# Sequence variants of a minibinder against a Peptidase A2 domain-containing protein

The target was a Peptidase A2 domain-containing protein from Desulfobacterales.

Target sequence: MRYNLPFIKIKVGYRNLSIDIPNILLDTGSATTILNADILYSIGVKPEANDTTAQIVGIGGEESVYHKIIDFIQIENKLLYDFKIDVGILDYGFEIDGILGMDFLLEANAIIDLKKKVILF

Starting binder sequence: PLFEDGEKVILFYQDENGKWRAEFLSGKEAEETIEKNKVKEAMFRYKDENGKERPKEVVDVEKARQ

Co-folded model of the target and the binder:
């Protein structure tokens, strides 16, 4: 299945490293895109002194995140550069590697076809 | 001490197993968490008594206590 909604695979790049992240929940109810801290740590993303933070409301209640600008985020042929993400723990009791939110969907001009269960750019 | 009484902080750190954690804690709880997990590097922000977030970024815990 090319797009396994509500879960999709993305690629993220940071400082000459990249990683595929397979269990991203597509969530139009999230204002921001949130990625797992341990996965991003594998490509060198970690909290740094100038990073800003926020508390967001998520599936498990309030969650603390820090912000990072990653070099790119990619789904299939759609690629966005210098994209701001939330980095969080995402410990919700089920397997989830991240949440793709409205920030990405709007910038990418995404179309979600619920009947065909696909996302188009 | 890194934190004053009455502070609330958002603490990002790796636990003893190397797993990232993010916790909203009182200053006392944050000090205990840093000690328990032997945290050497962390990032945190705190809220003052009026709830306004103030940045206080500490990457090297040992240096910040000196």
């Amino acid at each position: 299945m090319r797009y396994n909604l509500p879960f999709i695979k993305i690629k993220v790049g940071y400082r000459n490293l990249s990683i595929d992240i397979p269990n991203i929940l597509l969530d139009t109810g999230s204002a921001t895109t949130i990625l797992n801290a341990d996965i991003l740590y594998s490509i060198g993303v970690k909290p740094e002194a100038n990073d800003t933070t926020a508390q967001i409301v998520g599936i498990g209640g309030e969650e603390s995140v820090y912000h990072k600008i990653i070099d790119f985020i990619q789904i299939e042929n759609k690629l966005l550069y210098d994209f701001k993400i939330d980095v969080g723990i995402l410990d919700y009791g089920f397997e989830i590697d991240g949440i793709l939110g409205m920030d990405f969907l709007l910038e990418a001009n995404a179309i979600i076809d619920l009947k065909k269960k696909v996302i188009l750019f | 001490p890194l934190f004053e009484d009455g502070e609330k902080v958002i603490l990002f750190y790796q636990d003893e197993n190397g797993k990232w954690r993010a916790e909203f804690l009182s200053g006392k709880e944050a000090e205990e968490t840093i000690e328990k997990n032997k945290v050497k590097e962390a990032m945190f922000r705190y809220k003052d008594e009026n709830g306004k977030e103030r940045p206080k970024e500490v990457v090297d815990v040992e240096k910040a206590r000196q």

All structures and effects on binding were computed, and none was tested by experiment.

## Design 1

Changing arginine 45 to valine, lysine 47 to valine and arginine 54 to glycine improved predicted binding over the starting sequence. In the binder's third strand, Arg45 had lain against target Thr53 and hydrogen-bonded to the Asp51 backbone. Val45 kept only the Thr53 contact. Binder position 47 lost a marginal contact with target Gln55, while loop position 54 had no stable partner before or after. The contacts did not explain the gain, although valine's preference for strands may have contributed. This design became the parent sequence.

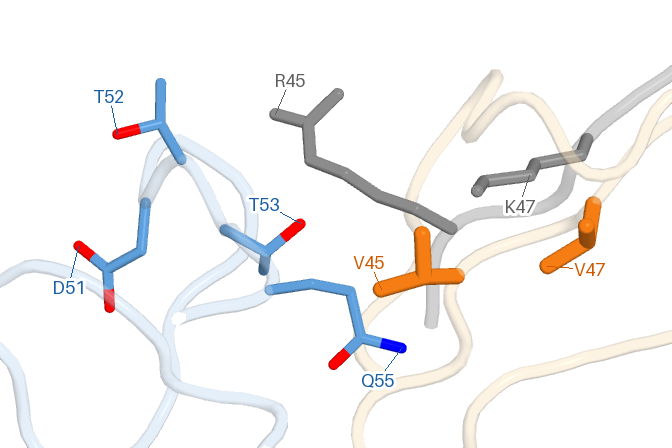
Arginine 45 to valine and lysine 47 to valine near target Asp51, Thr53 and Gln55, with old side chains gray, new ones orange and target residues blue. Each close-up shows one of several predicted models, with close polar atoms joined by dashes; some don't hold up in repeat predictions, and the text doesn't count them.

## Design 2

With phenylalanine 12 to leucine, arginine 21 to glutamate and valine 45 to asparagine, predicted binding moved sharply downward. In the parent, first-strand Phe12 had rested on target Thr53, Ser64, Val65 and Tyr66, Val45 had met Thr53, and Arg21 had only grazed Ile89. The variant could not be placed reliably, possibly because leucine covered less of this patch than an aromatic ring. The parent was retained.

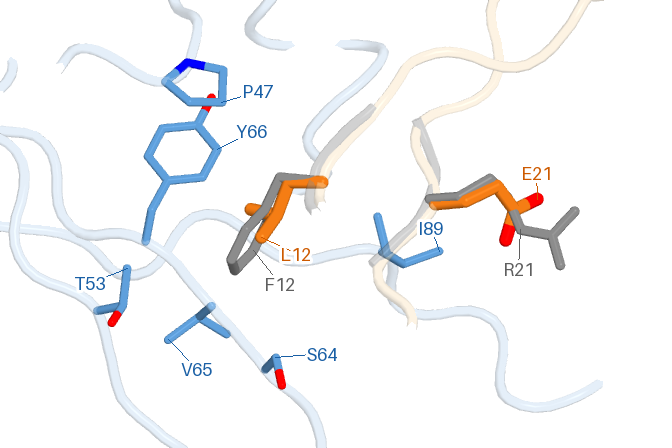
Phenylalanine 12 to leucine and arginine 21 to glutamate, overlaid on the parent pose near target Thr53, Tyr66 and Ile89.

## Design 3

In the variant with lysine 19 to leucine and alanine 22 to arginine, the binder's modeled hold was far weaker. Both positions lay in the second strand, where Lys19 had formed a salt bridge with target Asp38 and Ala22 had brushed Ser64 and Ile89. No dependable complex emerged. Leucine could not supply the charge pair, and arginine may have been too bulky for its site. Neither edit was kept.

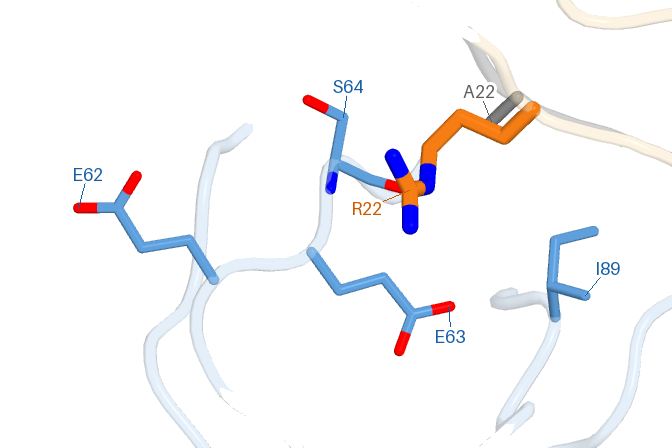
Alanine 22 to arginine beside target Glu62, Glu63, Ser64 and Ile89.

## Design 4

The predicted effect of glutamine 14 to valine, tryptophan 20 to isoleucine and valine 45 to serine was a large reduction in binding. The binder's second-strand Trp20 had spanned target Ala37, Asp38, Tyr41 and Pro47, with a backbone hydrogen bond to Asp38. Binder Gln14 had also met Tyr41, and Val45 had met Thr53. The variant's placement was uncertain, plausibly because the smaller side chains left the target helix and nearby surface poorly covered. The edits were discarded.

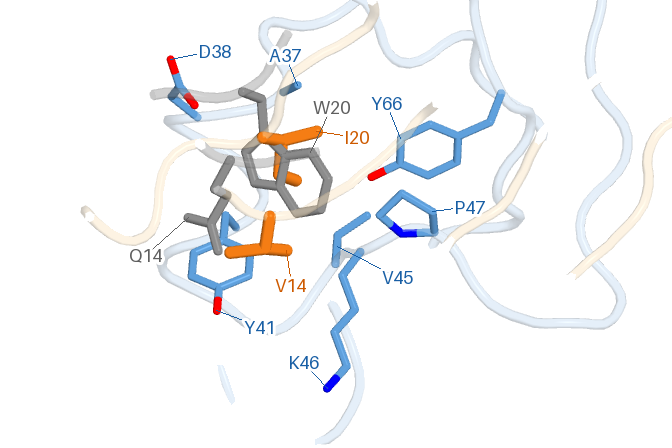
Tryptophan 20 to isoleucine and glutamine 14 to valine near target Ala37, Asp38, Tyr41 and Pro47.

## Design 5

For lysine 52 to asparagine and lysine 56 to glutamine, the direction of predicted binding was upward. In the binder's fourth strand, Lys56 had only skimmed target Asp51, Thr52 and Thr53, whereas Gln56 hydrogen-bonded to the Asp51 backbone. Binder loop position 52 made no persistent contact in either form. The new bond was therefore the likelier cause, although the edits were not separated. Both were carried forward.

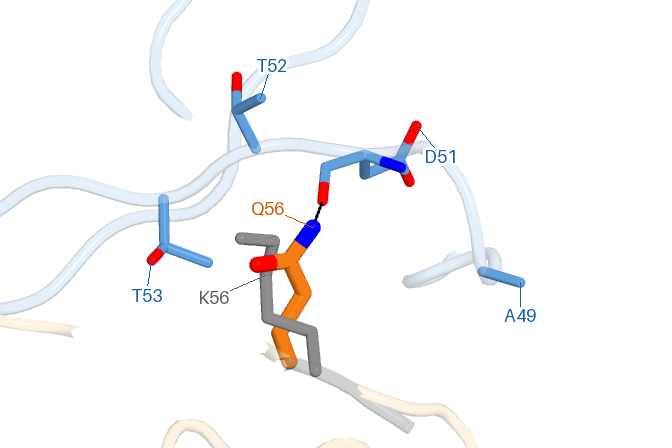
Lysine 56 to glutamine near target Ala49, Asp51, Thr52 and Thr53.

## Design 6

With isoleucine 10 to valine and alanine 22 to leucine, the binder was expected to hold the target far more weakly. Its first-strand Ile10 had lightly touched target Ser64, and its Ala22 had sat against Ile89. Modeling gave no trustworthy arrangement for the variant. Leucine may have disturbed a close fit suited to a methyl group. The parent was unchanged.

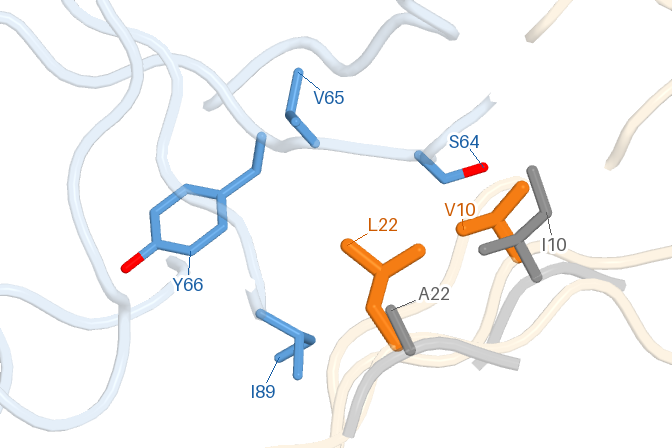
Alanine 22 to leucine and isoleucine 10 to valine near target Ser64, Tyr66 and Ile89.

## Design 7

Judged against the parent sequence, phenylalanine 12 to isoleucine and glutamate 41 to arginine greatly reduced predicted binding. The binder's third-strand Glu41 had formed a salt bridge with target Lys46, so arginine replaced an attraction with a possible repulsion. The ring that had covered target Thr53 and Ser64 through Tyr66 was also removed. Either change could have accounted for the lack of a well-defined complex, and neither was kept.

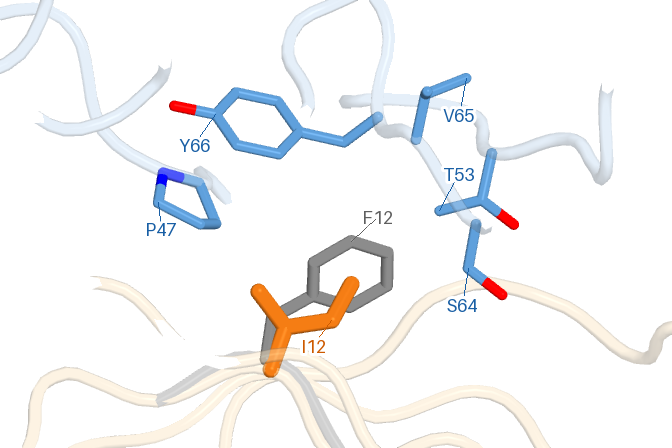
Phenylalanine 12 to isoleucine, overlaid on the parent pose near target Thr53, Ser64, Val65 and Tyr66.

## Design 8

Methionine 43 to alanine and glutamine 56 to methionine sent predicted binding sharply upward. Where Gln56 had hydrogen-bonded to target Asp51, Met56 nestled against Pro47, Glu48, Asp51 and Tyr66, and its backbone paired with those of Asn50 and Asp51. In the binder's third strand, Ala43 preserved the contact with target Pro47. Binder Glu53 gained a hydrogen bond to target Gln55, while binder Val58 lost contact with Ala49.

Shortening residue 43 may have made room for the flexible, nonpolar Met56 beside the proline and tyrosine rings, but neither edit was tested alone. This design became the parent sequence.

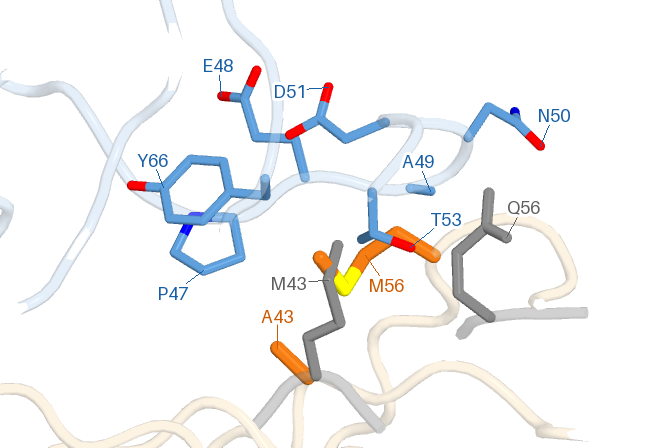
Glutamine 56 to methionine and methionine 43 to alanine beside target Pro47 through Asp51 and Tyr66.

## Design 9

In the variant with valine 45 to leucine, proline 55 to threonine and methionine 56 to threonine, the computed hold was far weaker. No reliable binding position was found. Threonine was probably too short to reproduce the reach of Met56 to target Pro47 and Tyr66. Losing Pro55, which had grazed target Asn50 and Asp51, may also have loosened the binder loop, and Leu45 added bulk where valine had met target Thr53. The edits were dropped.

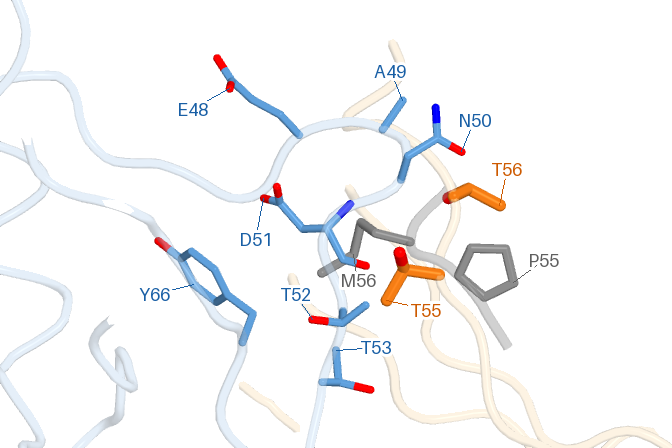
Methionine 56 to threonine and proline 55 to threonine, overlaid on the parent pose near target Asn50, Asp51 and Tyr66.

## Design 10

The effect of isoleucine 10 to histidine, alanine 22 to phenylalanine and valine 45 to histidine was a reduction in predicted binding. His10 exchanged packing for a hydrogen bond with target Ser64, His45 still met Thr53, and Phe22 reached beyond Ile89 to Ser64, Tyr66 and Gly88. Binder Trp20 and Phe24 also gained contacts. However, binder Phe12 lost Ser64 and Val65, and Lys19 lost its salt bridge to target Asp38, suggesting that the added bulk displaced existing interactions. The parent was retained.

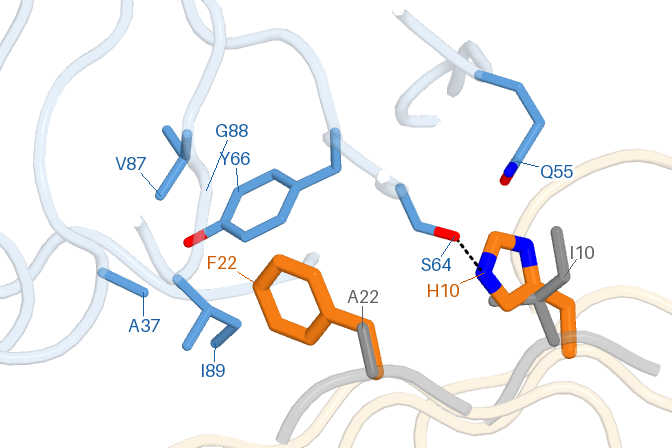
Alanine 22 to phenylalanine and isoleucine 10 to histidine near target Ser64, Tyr66, Gly88 and Ile89.

## Design 11

After phenylalanine 12 to proline and glutamine 14 to glutamate, predicted binding fell steeply. The model could not settle on a complex. Proline removed the ring facing target Ser64 through Tyr66 and, lacking a backbone amide hydrogen, probably disrupted the first strand. Glutamate added a charge where neutral Gln14 had met target Tyr41. Neither edit was adopted.

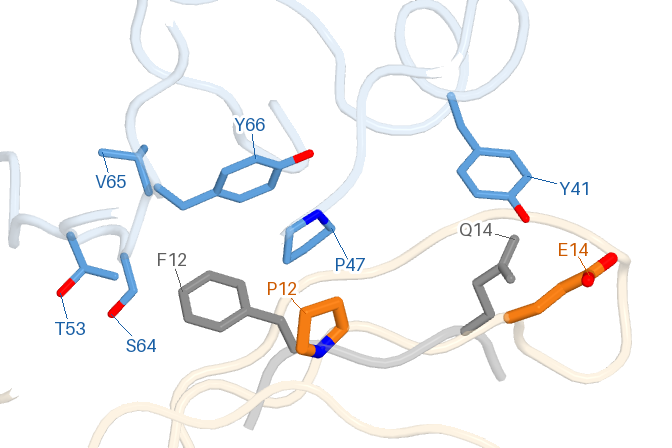
Phenylalanine 12 to proline and glutamine 14 to glutamate near target Tyr41, Ser64 and Tyr66.

## Design 12

With alanine 43 to glutamine and glutamate 53 to valine, the binder's predicted grip was much weaker. Gln43 lost alanine's contact with target Pro47. In the binder loop, Val53 gave up hydrogen bonds to target Thr53 and Gln55, instead lying against Asp51 and pairing with the Asn50 and Asp51 backbone. The salt bridge from binder Lys19 also disappeared. These changes suggested a shift to a less favorable position, and the edits were discarded.

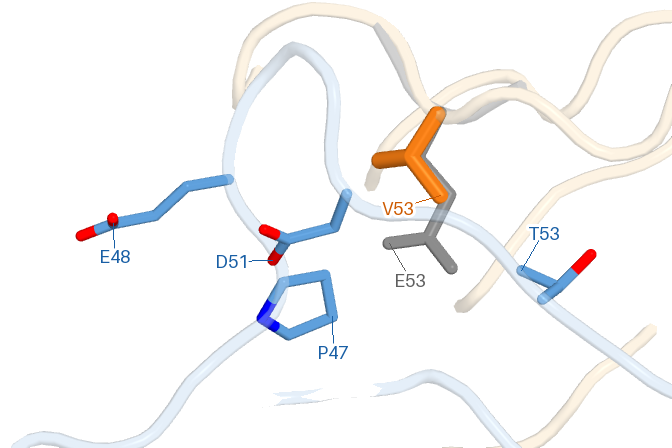
Glutamate 53 to valine near target Asp51 and Thr53, with the parent overlaid on the new pose.

## Design 13

Lysine 19 to arginine, glutamate 41 to aspartate and glutamate 53 to leucine produced a large reduction in computed binding. Arg19 and Asp41 preserved the salt bridges to target Asp38 and Lys46, and Asp41 added a hydrogen bond to target Tyr41. Leu53 lay against target Thr53 and Ala54 but lacked glutamate's hydrogen bonds to Thr53 and Gln55. That loss may have mattered, although the contacts did not account for so large a decline. The parent was kept.

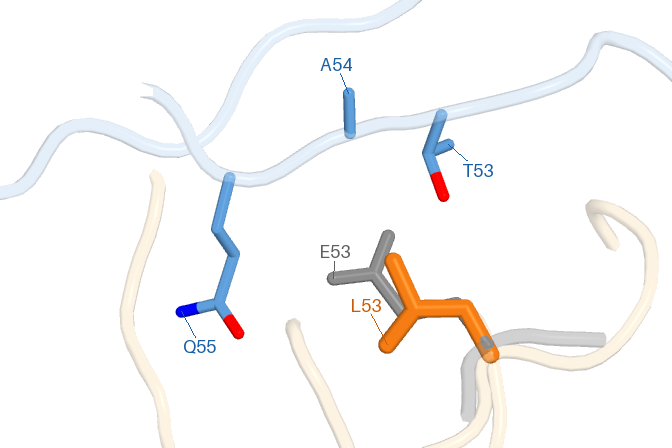
Glutamate 53 to leucine beside target Thr53, Ala54 and Gln55.

## Design 14

For arginine 21 to lysine and methionine 56 to histidine, the direction of predicted binding was steeply downward. Binder residue 21 remained at the fringe of target Ile89. His56 touched only target Thr53, without methionine's packing or backbone pairing along the Pro47 to Asp51 loop. A rigid, polar ring apparently suited this site poorly. The edits were not carried forward.

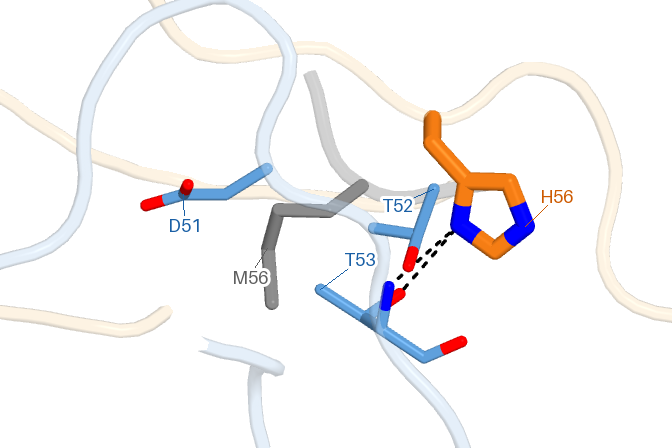
Methionine 56 to histidine near target Asp51, Thr52 and Thr53, with the parent overlaid on the new pose.

## Design 15

In the variant with isoleucine 10 to alanine, phenylalanine 12 to tyrosine and glutamine 14 to histidine, the modeled hold was weaker. Tyr12 hydrogen-bonded to target Ser64 and the Val65 backbone and reached Pro47, but no longer lay against Thr53 or Val65. Ala10 largely withdrew from Ser64, while His14 kept the Tyr41 contact. Binder Phe24 gained contacts and Lys19 lost its salt bridge. The new bonds may not have repaid the cost of burying a hydroxyl. The parent was retained.

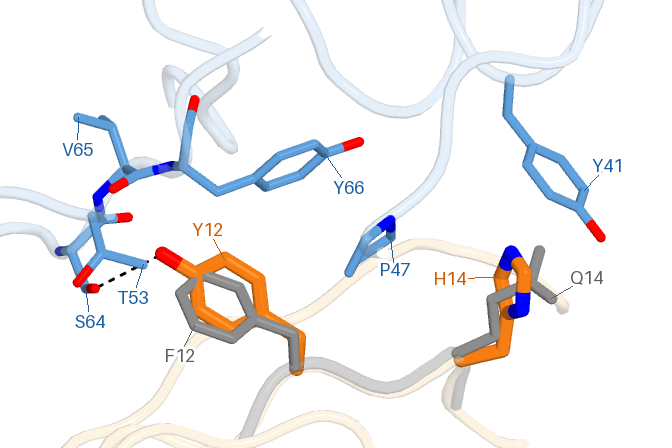
Phenylalanine 12 to tyrosine and glutamine 14 to histidine near target Tyr41, Ser64, Val65 and Tyr66.

## Design 16

Relative to the parent sequence, arginine 21 to leucine and methionine 56 to serine greatly reduced predicted binding. Leu21, like arginine, scarcely reached target Ile89. Ser56 kept the backbone pairing and added hydrogen bonds to the target backbone at Glu48, Asn50 and Asp51, but lost all of methionine's packing. Polar bonds thus seemed a poor substitute for nonpolar bulk beside Pro47 and Tyr66. Both edits were dropped.

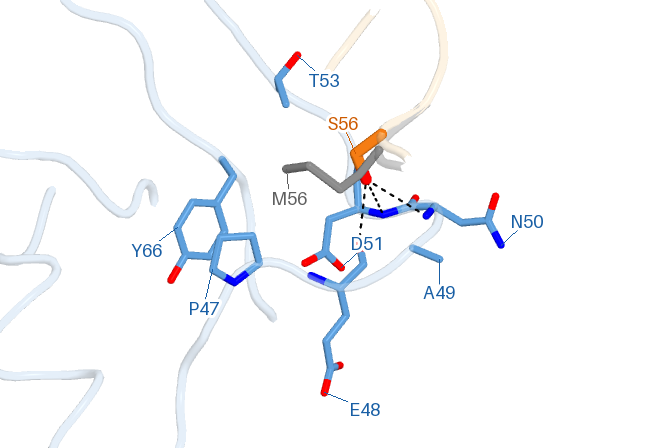
Methionine 56 to serine near target Pro47, Glu48, Asn50, Asp51 and Tyr66.

## Design 17

Isoleucine 10 to alanine, phenylalanine 12 to isoleucine and glutamate 53 to lysine moved predicted binding downward. Ala10 lost target Ser64. Ile12 met Pro47 and Tyr66 but gave up Thr53, Ser64 and Val65, and Lys53 lacked the hydrogen bonds to target Thr53 and Gln55. Any of these losses could have outweighed a new contact between binder Trp20 and target Lys46. The parent was unchanged.

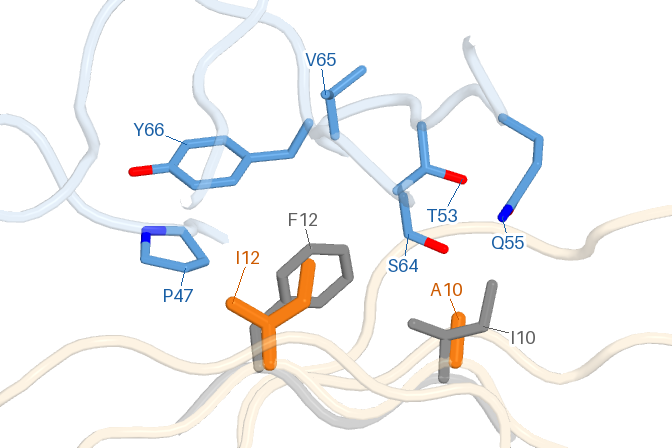
Phenylalanine 12 to isoleucine and isoleucine 10 to alanine near target Pro47, Ser64 and Tyr66.

## Design 18

With phenylalanine 12 to histidine, tryptophan 20 to tyrosine and valine 58 to histidine, the expected hold was far weaker. His12 left phenylalanine's patch and touched only target Pro47. Tyr20 kept Ala37 and the backbone bond to Asp38, but traded Tyr41 and Pro47 for Tyr66, Gly88 and Ile89. In the fourth strand, His58 lost valine's contact with target Glu48, and Met56 lost Glu48, Tyr66 and its backbone bond to Asp51. The disturbance appeared to spread across the interface, and the edits were not kept.

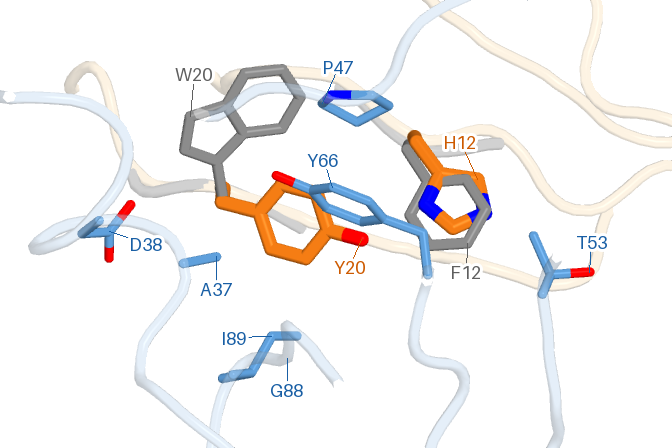
Tryptophan 20 to tyrosine and phenylalanine 12 to histidine near target Ala37, Asp38, Pro47, Tyr66 and Ile89.

## Final sequence and target preferences

Design 8 ranked best, with predicted binding far above the start. It combined the edits of designs 1, 5 and 8, giving Ala43, Val45, Val47, Asn52, Gly54 and Met56.

Final binder sequence: PLFEDGEKVILFYQDENGKWRAEFLSGKEAEETIEKNKVKEAAFVYVDENGNEGPMEVVDVEKARQ

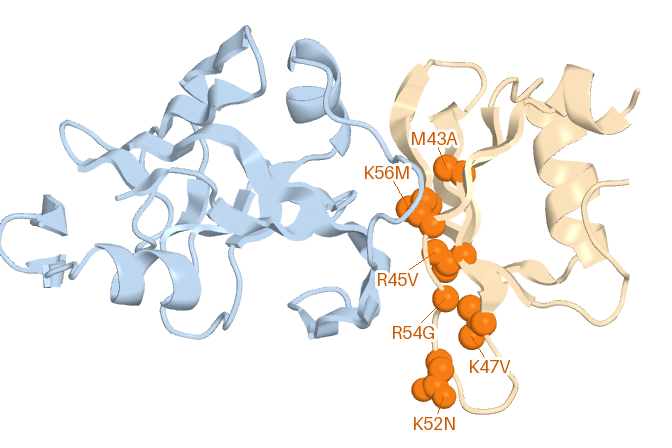
The final complex, with the target pale blue, the binder pale orange and side chains that differ from the start as orange spheres.

The predictions favored three largely nonpolar binder anchors: Phe12 on target Thr53 and Ser64 through Tyr66, Trp20 on the helix bearing Asp38 and Tyr41, and Met56 beside Pro47 and Tyr66, with its backbone paired to Asn50 and Asp51. Around them, the preferred side chains were compact, with alanine at 22 and 43 and valine at 45. Polar support came from binder Lys19, Glu41 and Glu53, which respectively met target Asp38, Lys46, and Thr53 with Gln55.

The predictions disfavored replacing either aromatic anchor, even with another ring, exchanging Met56 for a short or polar residue, enlarging Ala22, or removing Glu53. Additional contacts did not ensure a gain. Because every design combined several edits, these position-by-position preferences remained inferences.